Scientist: The target is an RNA methyltransferase from an unclassified Megasphaera.

Target sequence: MAAMLPFFAYTFDSLPAIAPEKAVLYLRSIQDPGNLGTILRTAAAANAGAVLLSEGSVDVYNDKTIRSAMGAIFKVPVVQDVTDEQLDQFCADEDRQVYGTAPEGTVSYVDADYSQPVILAFGNEGNGLPGPFLDCCDDVLTIPMRPDTESLNLSMSVGIVLYKAWEKNGFKE

Starting minibinder: MTEAERKPLDKRLHAMAVGQAQRAAPNASPLMMMVLRFAYFLIFKLQAGSATEKEKEGLERLRPYL

Folding the sequences together gives this model.
């Protein structure tokens, strides 16, 4: 039981100011607690500004997630149970572009403009991001893959895109 | 228009879009409400002369939802 960490997650009111050059990660309906833990570890390592978890995502307090995150829950701010209204307001308040990710994306992740404030949005392990959500995105990014390959694990996709964003900003802390 | 002028304008236009979406479809699902807010935001930016070419294209993707 993770009683030592009952309330480490932030609200939008408690979220520290986020440097505009740090990417913000949005995970919609993520279901695998191991994936979430790995993603949190990666986000902390790759200098992400925050991680936003939609309502309906696996609980960040899940024991497997905490173990997989290896203490990253103390290194990157996490907001969970983010509603679509809250996400819309956050994007407007932060003046951030929203980049969705999908196999059908029309912009390779290497070609996106990471020099402006961004949210990098990833969808459910099985279903991805909903079409109406993608239609609201400023760009929909794809990770090029050889034909006839299976989709990447979600945590790998996040790592690839997040590190590219950090690289394009010169790995500035 | 300078960046210092654009940001306050965009905040006002977004607030208008929130109100317009609520009036137009008060019972929309959360996802659809987000879509409508953004669509009205882009409409208001277009009317104010502040929409980028990419935002104009984005609005065309969203028109079927209106």
């Amino acid at each position: 039981m993770a009683a030592m960490l009952p309330f480490f997650a932030y609200t939008f009111d408690s979220l520290p100011a986020i440097a505009p050059e740090k990417a913000v990660l949005y995970l919609r309906s993520i279901q695998d607690p191991g994936n979430l833990g790995t993603i949190l570890r990666t986000a902390a390592a790759a200098n992400a500004g925050a991680v936003l978890l939609s309502e309906g995502s696996v609980d960040v307090y899940n024991d497997k997630t905490i173990r997989s995150a290896m203490g990253a829950i103390f290194k990157v701010p996490v907001v969970q149970d983010v509603t679509d209204e809250q996400l819309d307001q956050f994007c407007a308040d932060e003046d951030r572009q929203v980049y969705g990710t999908a196999p059908e994306g029309t912009v390779s992740y290497v070609d996106a403009d990471y020099s402006q404030p961004v949210i990098l949005a990833f969808g459910n392990e099985g279903n991805g991001l909903p079409g109406p959500f993608l239609d609201c995105c400023d760009d929909v990014l794809t990770i090029p893959m050889r034909p006839d390959t299976e989709s990447l694990n979600l945590s790998m996709s996040v790592g690839i895109v997040l590190y590219k964003a950090w690289e394009k900003n010169g790995f500035k802390e | 228009m300078t960046e210092a002028e654009r940001k306050p304008l965009d905040k006002r236009l977004h607030a208008m879009a929130v109100g317009q979406a609520q009036r137009a479809a008060p019972n929309a699902s959360p996802l659809m409400m987000m879509v409508l807010r953004f669509a009205y935001f882009l409409i208001f930016k277009l009317q104010a002369g502040s929409a980028t070419e990419k935002e104009k294209e984005g609005l065309e993707r969203l028109r079927p939802y209106l």

Colleague: All structures and binding outcomes here are computer predictions, not measurements.

Scientist: What does E3A/L31Y do to the binder?

Colleague: It scores far below the starting design, which remains the parent. Alanine removes a like charge near target D95, while tyrosine replaces a leucine resting on target P130, P132 and F133. The ring may be too bulky there, but the mutant has no reliable predicted pose, and either mutation could be responsible.

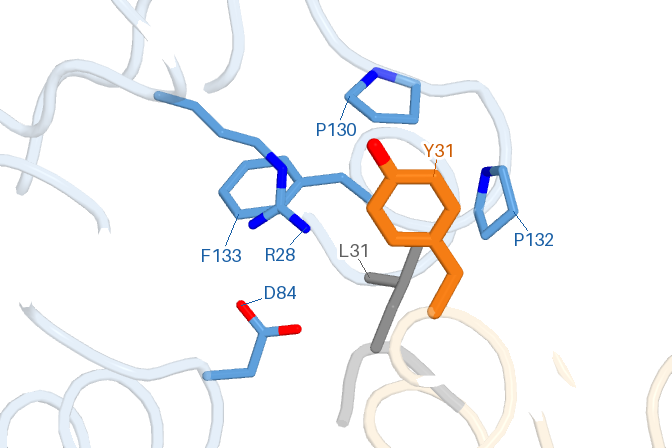
L31Y beside target D84, P130, P132 and F133, with the old side chain gray, the new one orange and target residues blue. The close-ups each come from a single predicted structure, whose polar contacts are dashed; the description keeps to bonds found in a majority of the models.

Scientist: What about R6A alone?

Colleague: That is predicted to be severely damaging. Binder R6, on helix 1, forms a salt bridge with target D95. Alanine cannot, and the binder's placement becomes uncertain, suggesting that this charge pair helps anchor it.

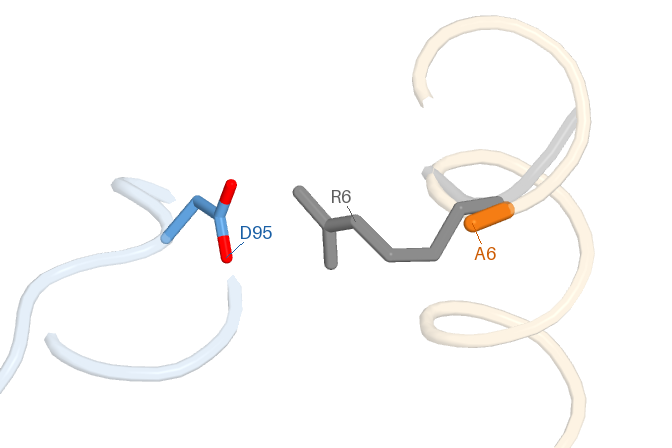
R6A overlaid on the parent's pose, near target D95.

Scientist: And R6K/M34L?

Colleague: The modelled interface deteriorates sharply, leaving no clear pose. Lysine keeps the charge facing target D95 but has less reach. On helix 2, branched leucine replaces a flexible methionine lying against target D84 and F133. Either change in shape could spoil the fit.

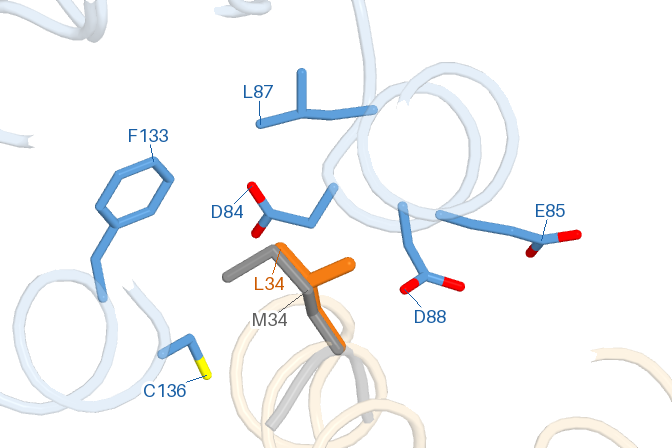
M34L overlaid on the parent's pose, near target D84, L87 and F133.

Scientist: How does M34F fare?

Colleague: It is predicted to be tolerated, scoring about level with the parent, and is not kept. The ring retains target D84 and F133 and also reaches L87, D88 and C136. Binder H14, K54 and R61 gain contacts too, so more contact need not mean a higher score.

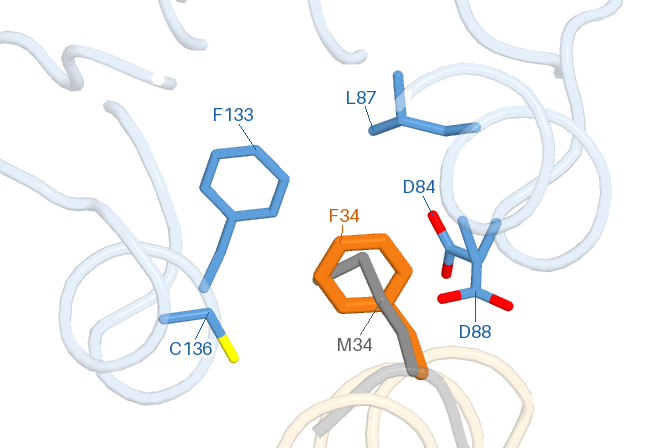
M34F among target D84, L87, D88, F133 and C136.

Scientist: What happens with K7L/Y65H?

Colleague: It is far inferior by the score and cannot be placed reliably. Binder K7 only grazes target D95, whereas Y65, on helix 3, lies against target P132 and D135 and hydrogen-bonds to the latter. Histidine may fall short of that bond, though losing the lysine's charge could also matter.

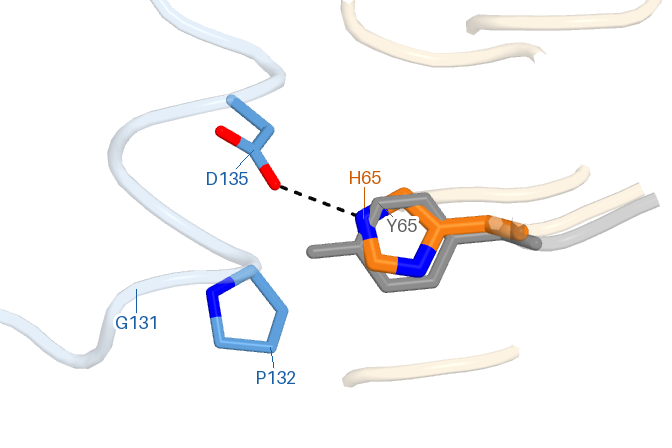
Y65H beside target G131, P132 and D135.

Scientist: And L62V/Y65R?

Colleague: This scores far below the parent, with no dependable pose. Binder L62 touches target D135 and C136, which the shorter valine may not reach. Arginine could in principle pair with D135, but it gives up the ring against target P132. Lost packing is a plausible cause at either position.

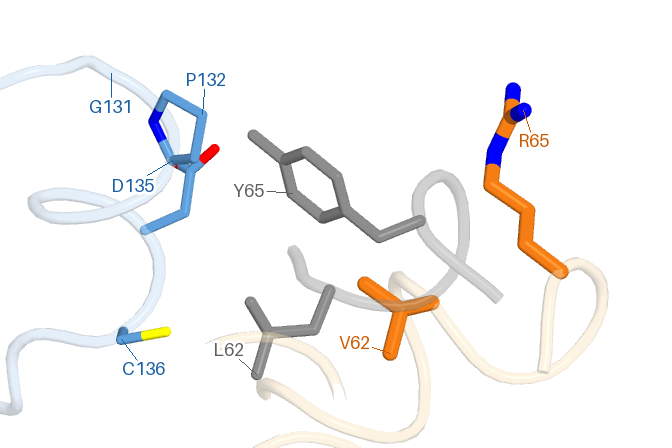
L62V/Y65R overlaid on the parent's pose, near target P132, D135 and C136.

Scientist: What does P8A/M34F give?

Colleague: The modelled interface improves, and this becomes the parent. Binder F34 makes the same broad contacts as before, while H14 shifts its packing from target Q89 to D88. Since M34F alone is neutral, the difference points to P8A, at least alongside F34. Position 8 has no steady target contact, but replacing proline may stabilize helix 1.

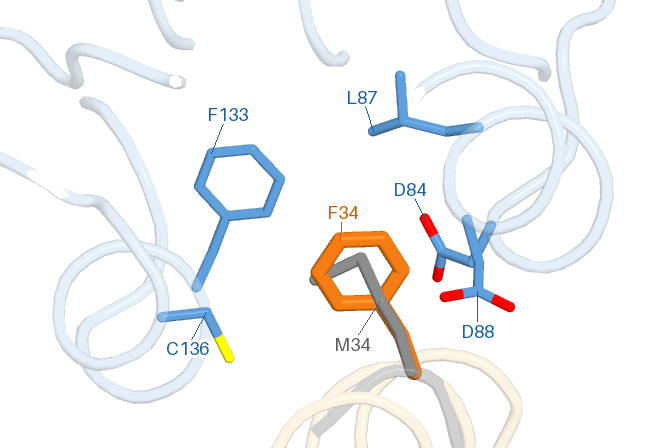
M34F with target D84, L87, D88, F133 and C136.

Scientist: On that parent, what about R6L/R37K?

Colleague: It is predicted to be highly damaging, and the pose is unresolved. Leucine cannot keep the salt bridge to target D95. Binder R37, on helix 2, pairs with target E85 and D88, and lysine may span them less well. R6A suggests that losing R6 could be enough by itself.

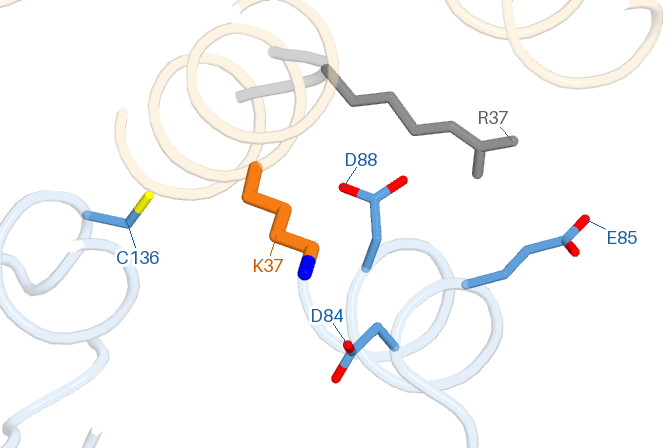
R37K overlaid on the parent's pose, near target E85 and D88.

Scientist: And R37Y/F38M?

Colleague: The score falls far below the parent's. Tyrosine removes the positive charge facing target E85 and D88, and methionine replaces a ring touching target C136. I suspect the lost salt bridges, but the mutations come together and no trustworthy structure emerges.

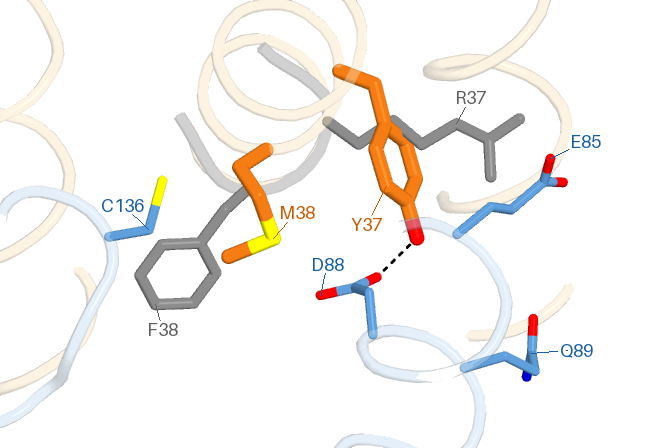
R37Y/F38M beside target E85, D88, Q89 and C136.

Scientist: How about R37K/Y65W?

Colleague: The modelled interface deteriorates greatly, with no settled placement. Lysine again replaces the arginine bridging target E85 and D88. Tryptophan stays aromatic, but is larger and lacks tyrosine's hydroxyl for bonding to target D135. Keeping the chemical class seems insufficient for at least one position.

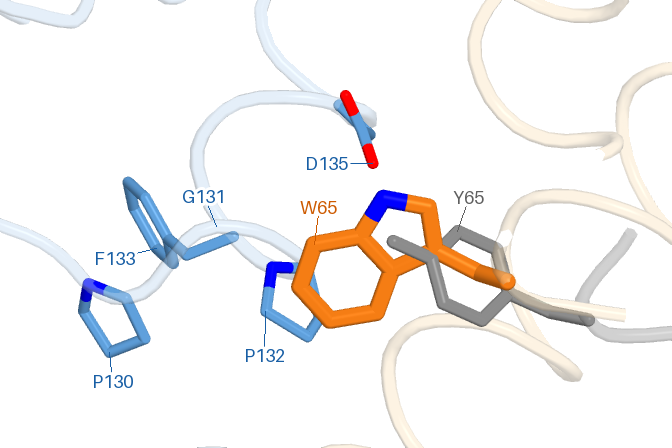
Y65W overlaid on the parent's pose, near target P132 and D135.

Scientist: What comes of K54R/R61Y?

Colleague: It is much inferior by the score, and its pose is uncertain. On the parent's helix 3, K54 touches target D138 and pairs with D139, while R61 hydrogen-bonds to the backbone of target C137. K54R preserves charge, so R61Y may be the costlier change beside this acidic loop, though neither is isolated.

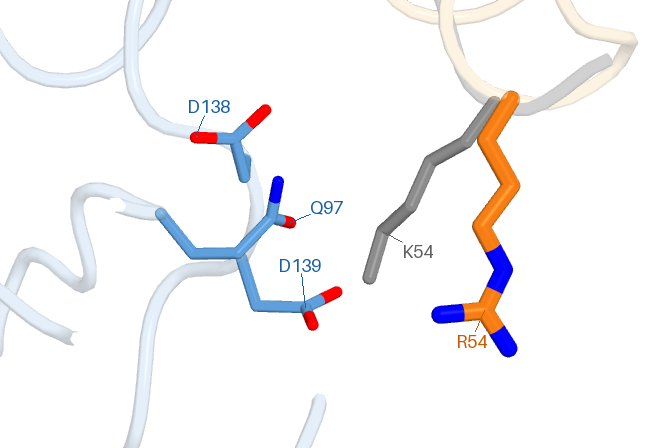
K54R overlaid on the parent's pose, near target Q97, D138 and D139.

Scientist: And L31R/R37H?

Colleague: That scores far below the parent, without a credible pose. Arginine brings charge to the nonpolar patch of target P130, P132 and F133. Histidine, short and mostly neutral, is unlikely to maintain the salt bridges to target E85 and D88. Both could contribute.

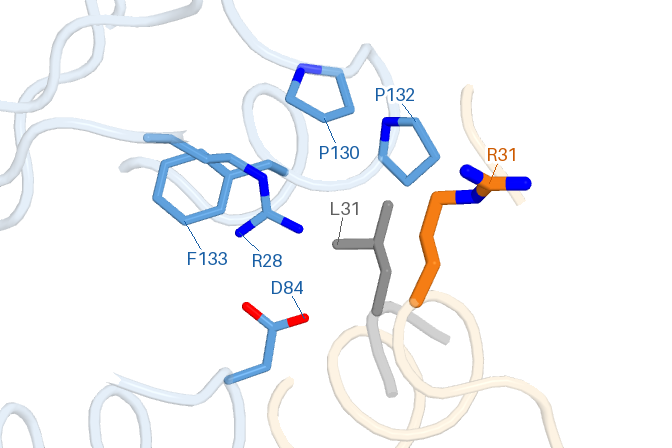
L31R overlaid on the parent's pose, near target D84, P130, P132 and F133.

Scientist: What about L31K/V35I?

Colleague: It is predicted to be very damaging, leaving the new contacts unknown. Binder V35 sits against target P132 and C136, where isoleucine might crowd. Lysine, like tyrosine and arginine, adds length and polarity at position 31. That site may prefer a compact hydrophobic residue, although each replacement comes with another mutation.

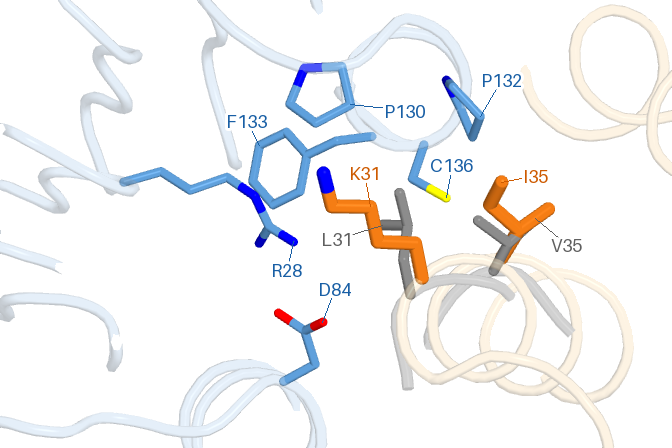
L31K/V35I overlaid on the parent's pose, near target P130, P132, F133 and C136.

Scientist: How does L13F/F34L do?

Colleague: The modelled interface deteriorates badly, and no firm pose remains. Binder L13 has no consistent target contact, so a ring there might instead disturb the binder's fold. Leucine at 34 may fill the space by target L87, F133 and C136 less well than phenylalanine does.

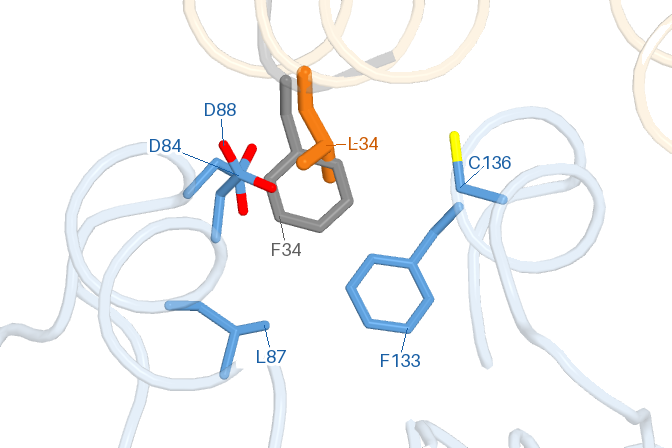
F34L among target D84, L87, D88, F133 and C136.

Scientist: And Q20E/A48S?

Colleague: This is predicted to be advantageous, and both mutations pass into the new parent. Neither position 20 on helix 1 nor 48 on helix 2 steadily touches the target, before or after, so the contacts do not explain the gain.

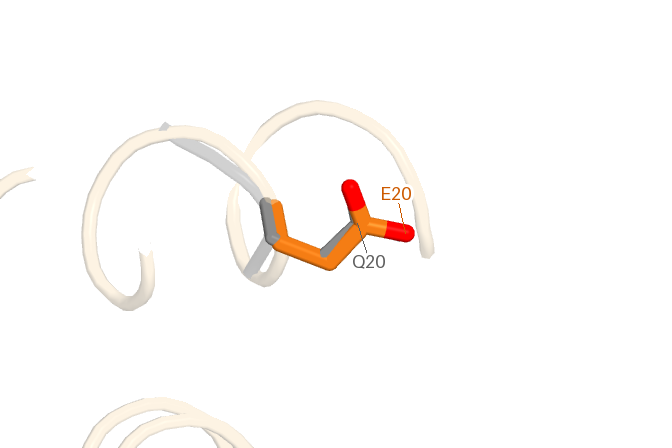
Q20E, with no target residue close enough to be drawn.

Scientist: What does H14K/V35I do?

Colleague: It scores far below that parent and has no reliable placement. Binder H14 hydrogen-bonds to target D88 and rests against D88 and A92. Lysine offers a complementary charge but may not reproduce the ring's fit. V35I, beside target P132 and C136, also appears in an earlier damaging pair and could equally be responsible.

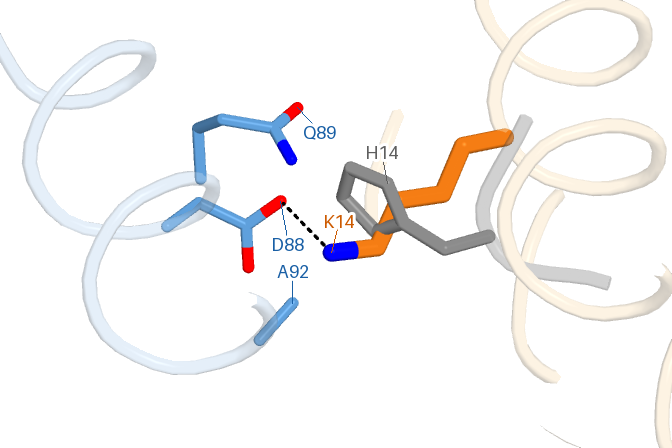
H14K beside target D88, Q89 and A92.

Scientist: And R6K/F34M?

Colleague: It is far inferior by the score, with an ill-defined pose. Methionine gives up the ring touching target L87, D88 and C136, but the two residues score alike in the starting design. That casts suspicion on R6K, suggesting that the bridge to target D95 depends on arginine's geometry as well as its charge.

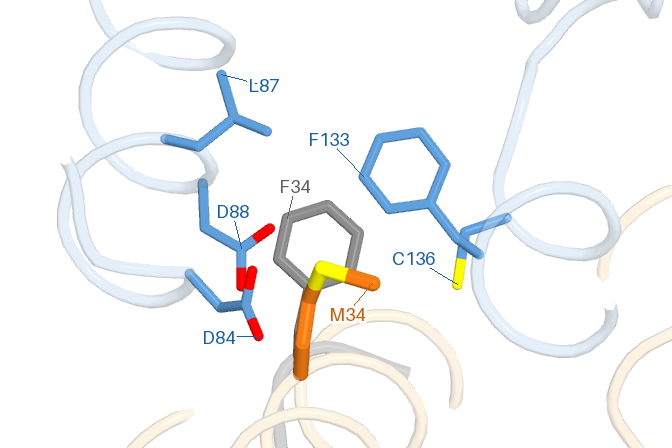
F34M among target D84, L87, D88, F133 and C136.

Scientist: What about F38R?

Colleague: It scores far above the parent and is kept. On helix 2, arginine preserves phenylalanine's contact with target C136 and adds a salt bridge to target D138. Relative to the parent, binder H14 also gains packing against target Q89, and R37 a bridge to target E85. Arginine probably suits this spot because its stem can pack while its tip reaches the acidic loop.

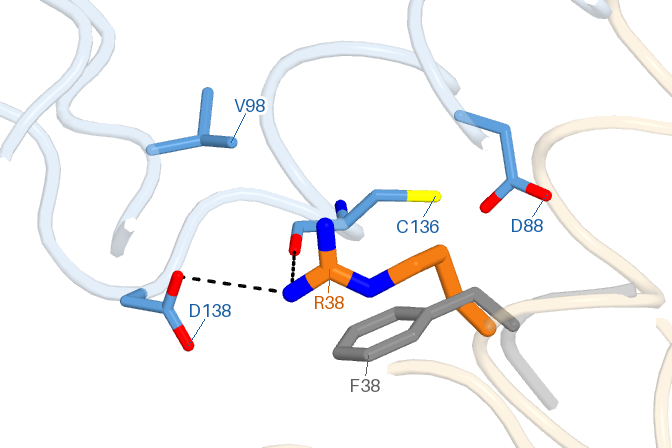
F38R beside target D88, V98, C136 and D138.

Scientist: Which design is best overall?

Colleague: The one carrying P8A/Q20E/M34F/F38R/A48S, which scores far above the start and has a confidently predicted interface.

Final sequence: MTEAERKALDKRLHAMAVGEAQRAAPNASPLMMFVLRRAYFLIFKLQSGSATEKEKEGLERLRPYL

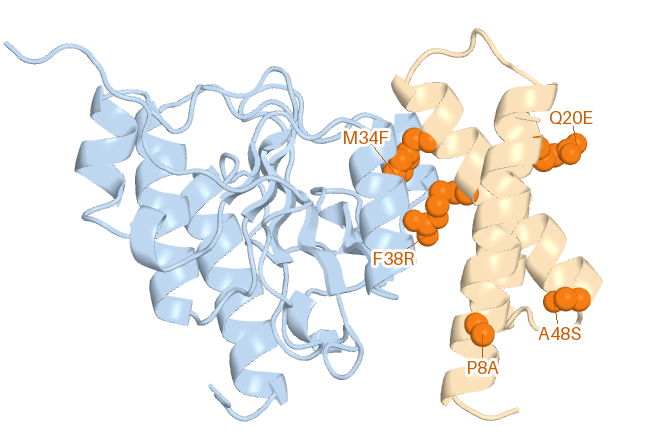
The final complex, with the target pale blue, the binder pale orange and side chains that differ from the start as orange spheres.

Scientist: So what does this target want from a binder?

Colleague: The predictions favor a hydrophobic center ringed by positive charge. In the center, binder L31, F34, V35 and L62 cover the patch around target P132, F133 and C136, with methionine comparable at 34 in the starting design. Around it, binder R6 pairs with target D95, R37 with E85 and D88, R38 with D138, and K54 with D139. Binder H14 hydrogen-bonds to target D88, Y65 to D135, and R61 to the backbone of D135 and C137. Away from the interface, they favor alanine at 8 alongside F34, and E20 with S48 as a pair.

The clearest evidence supports arginine at 6 and 38, where single mutations isolate the effect. More tentatively, the predictions argue against long polar side chains at 31, leucine at 34, isoleucine at 35, and replacing R37 or Y65. Even conservative swaps such as arginine to lysine deserve caution, because this surface appears to select for shape and reach as well as charge.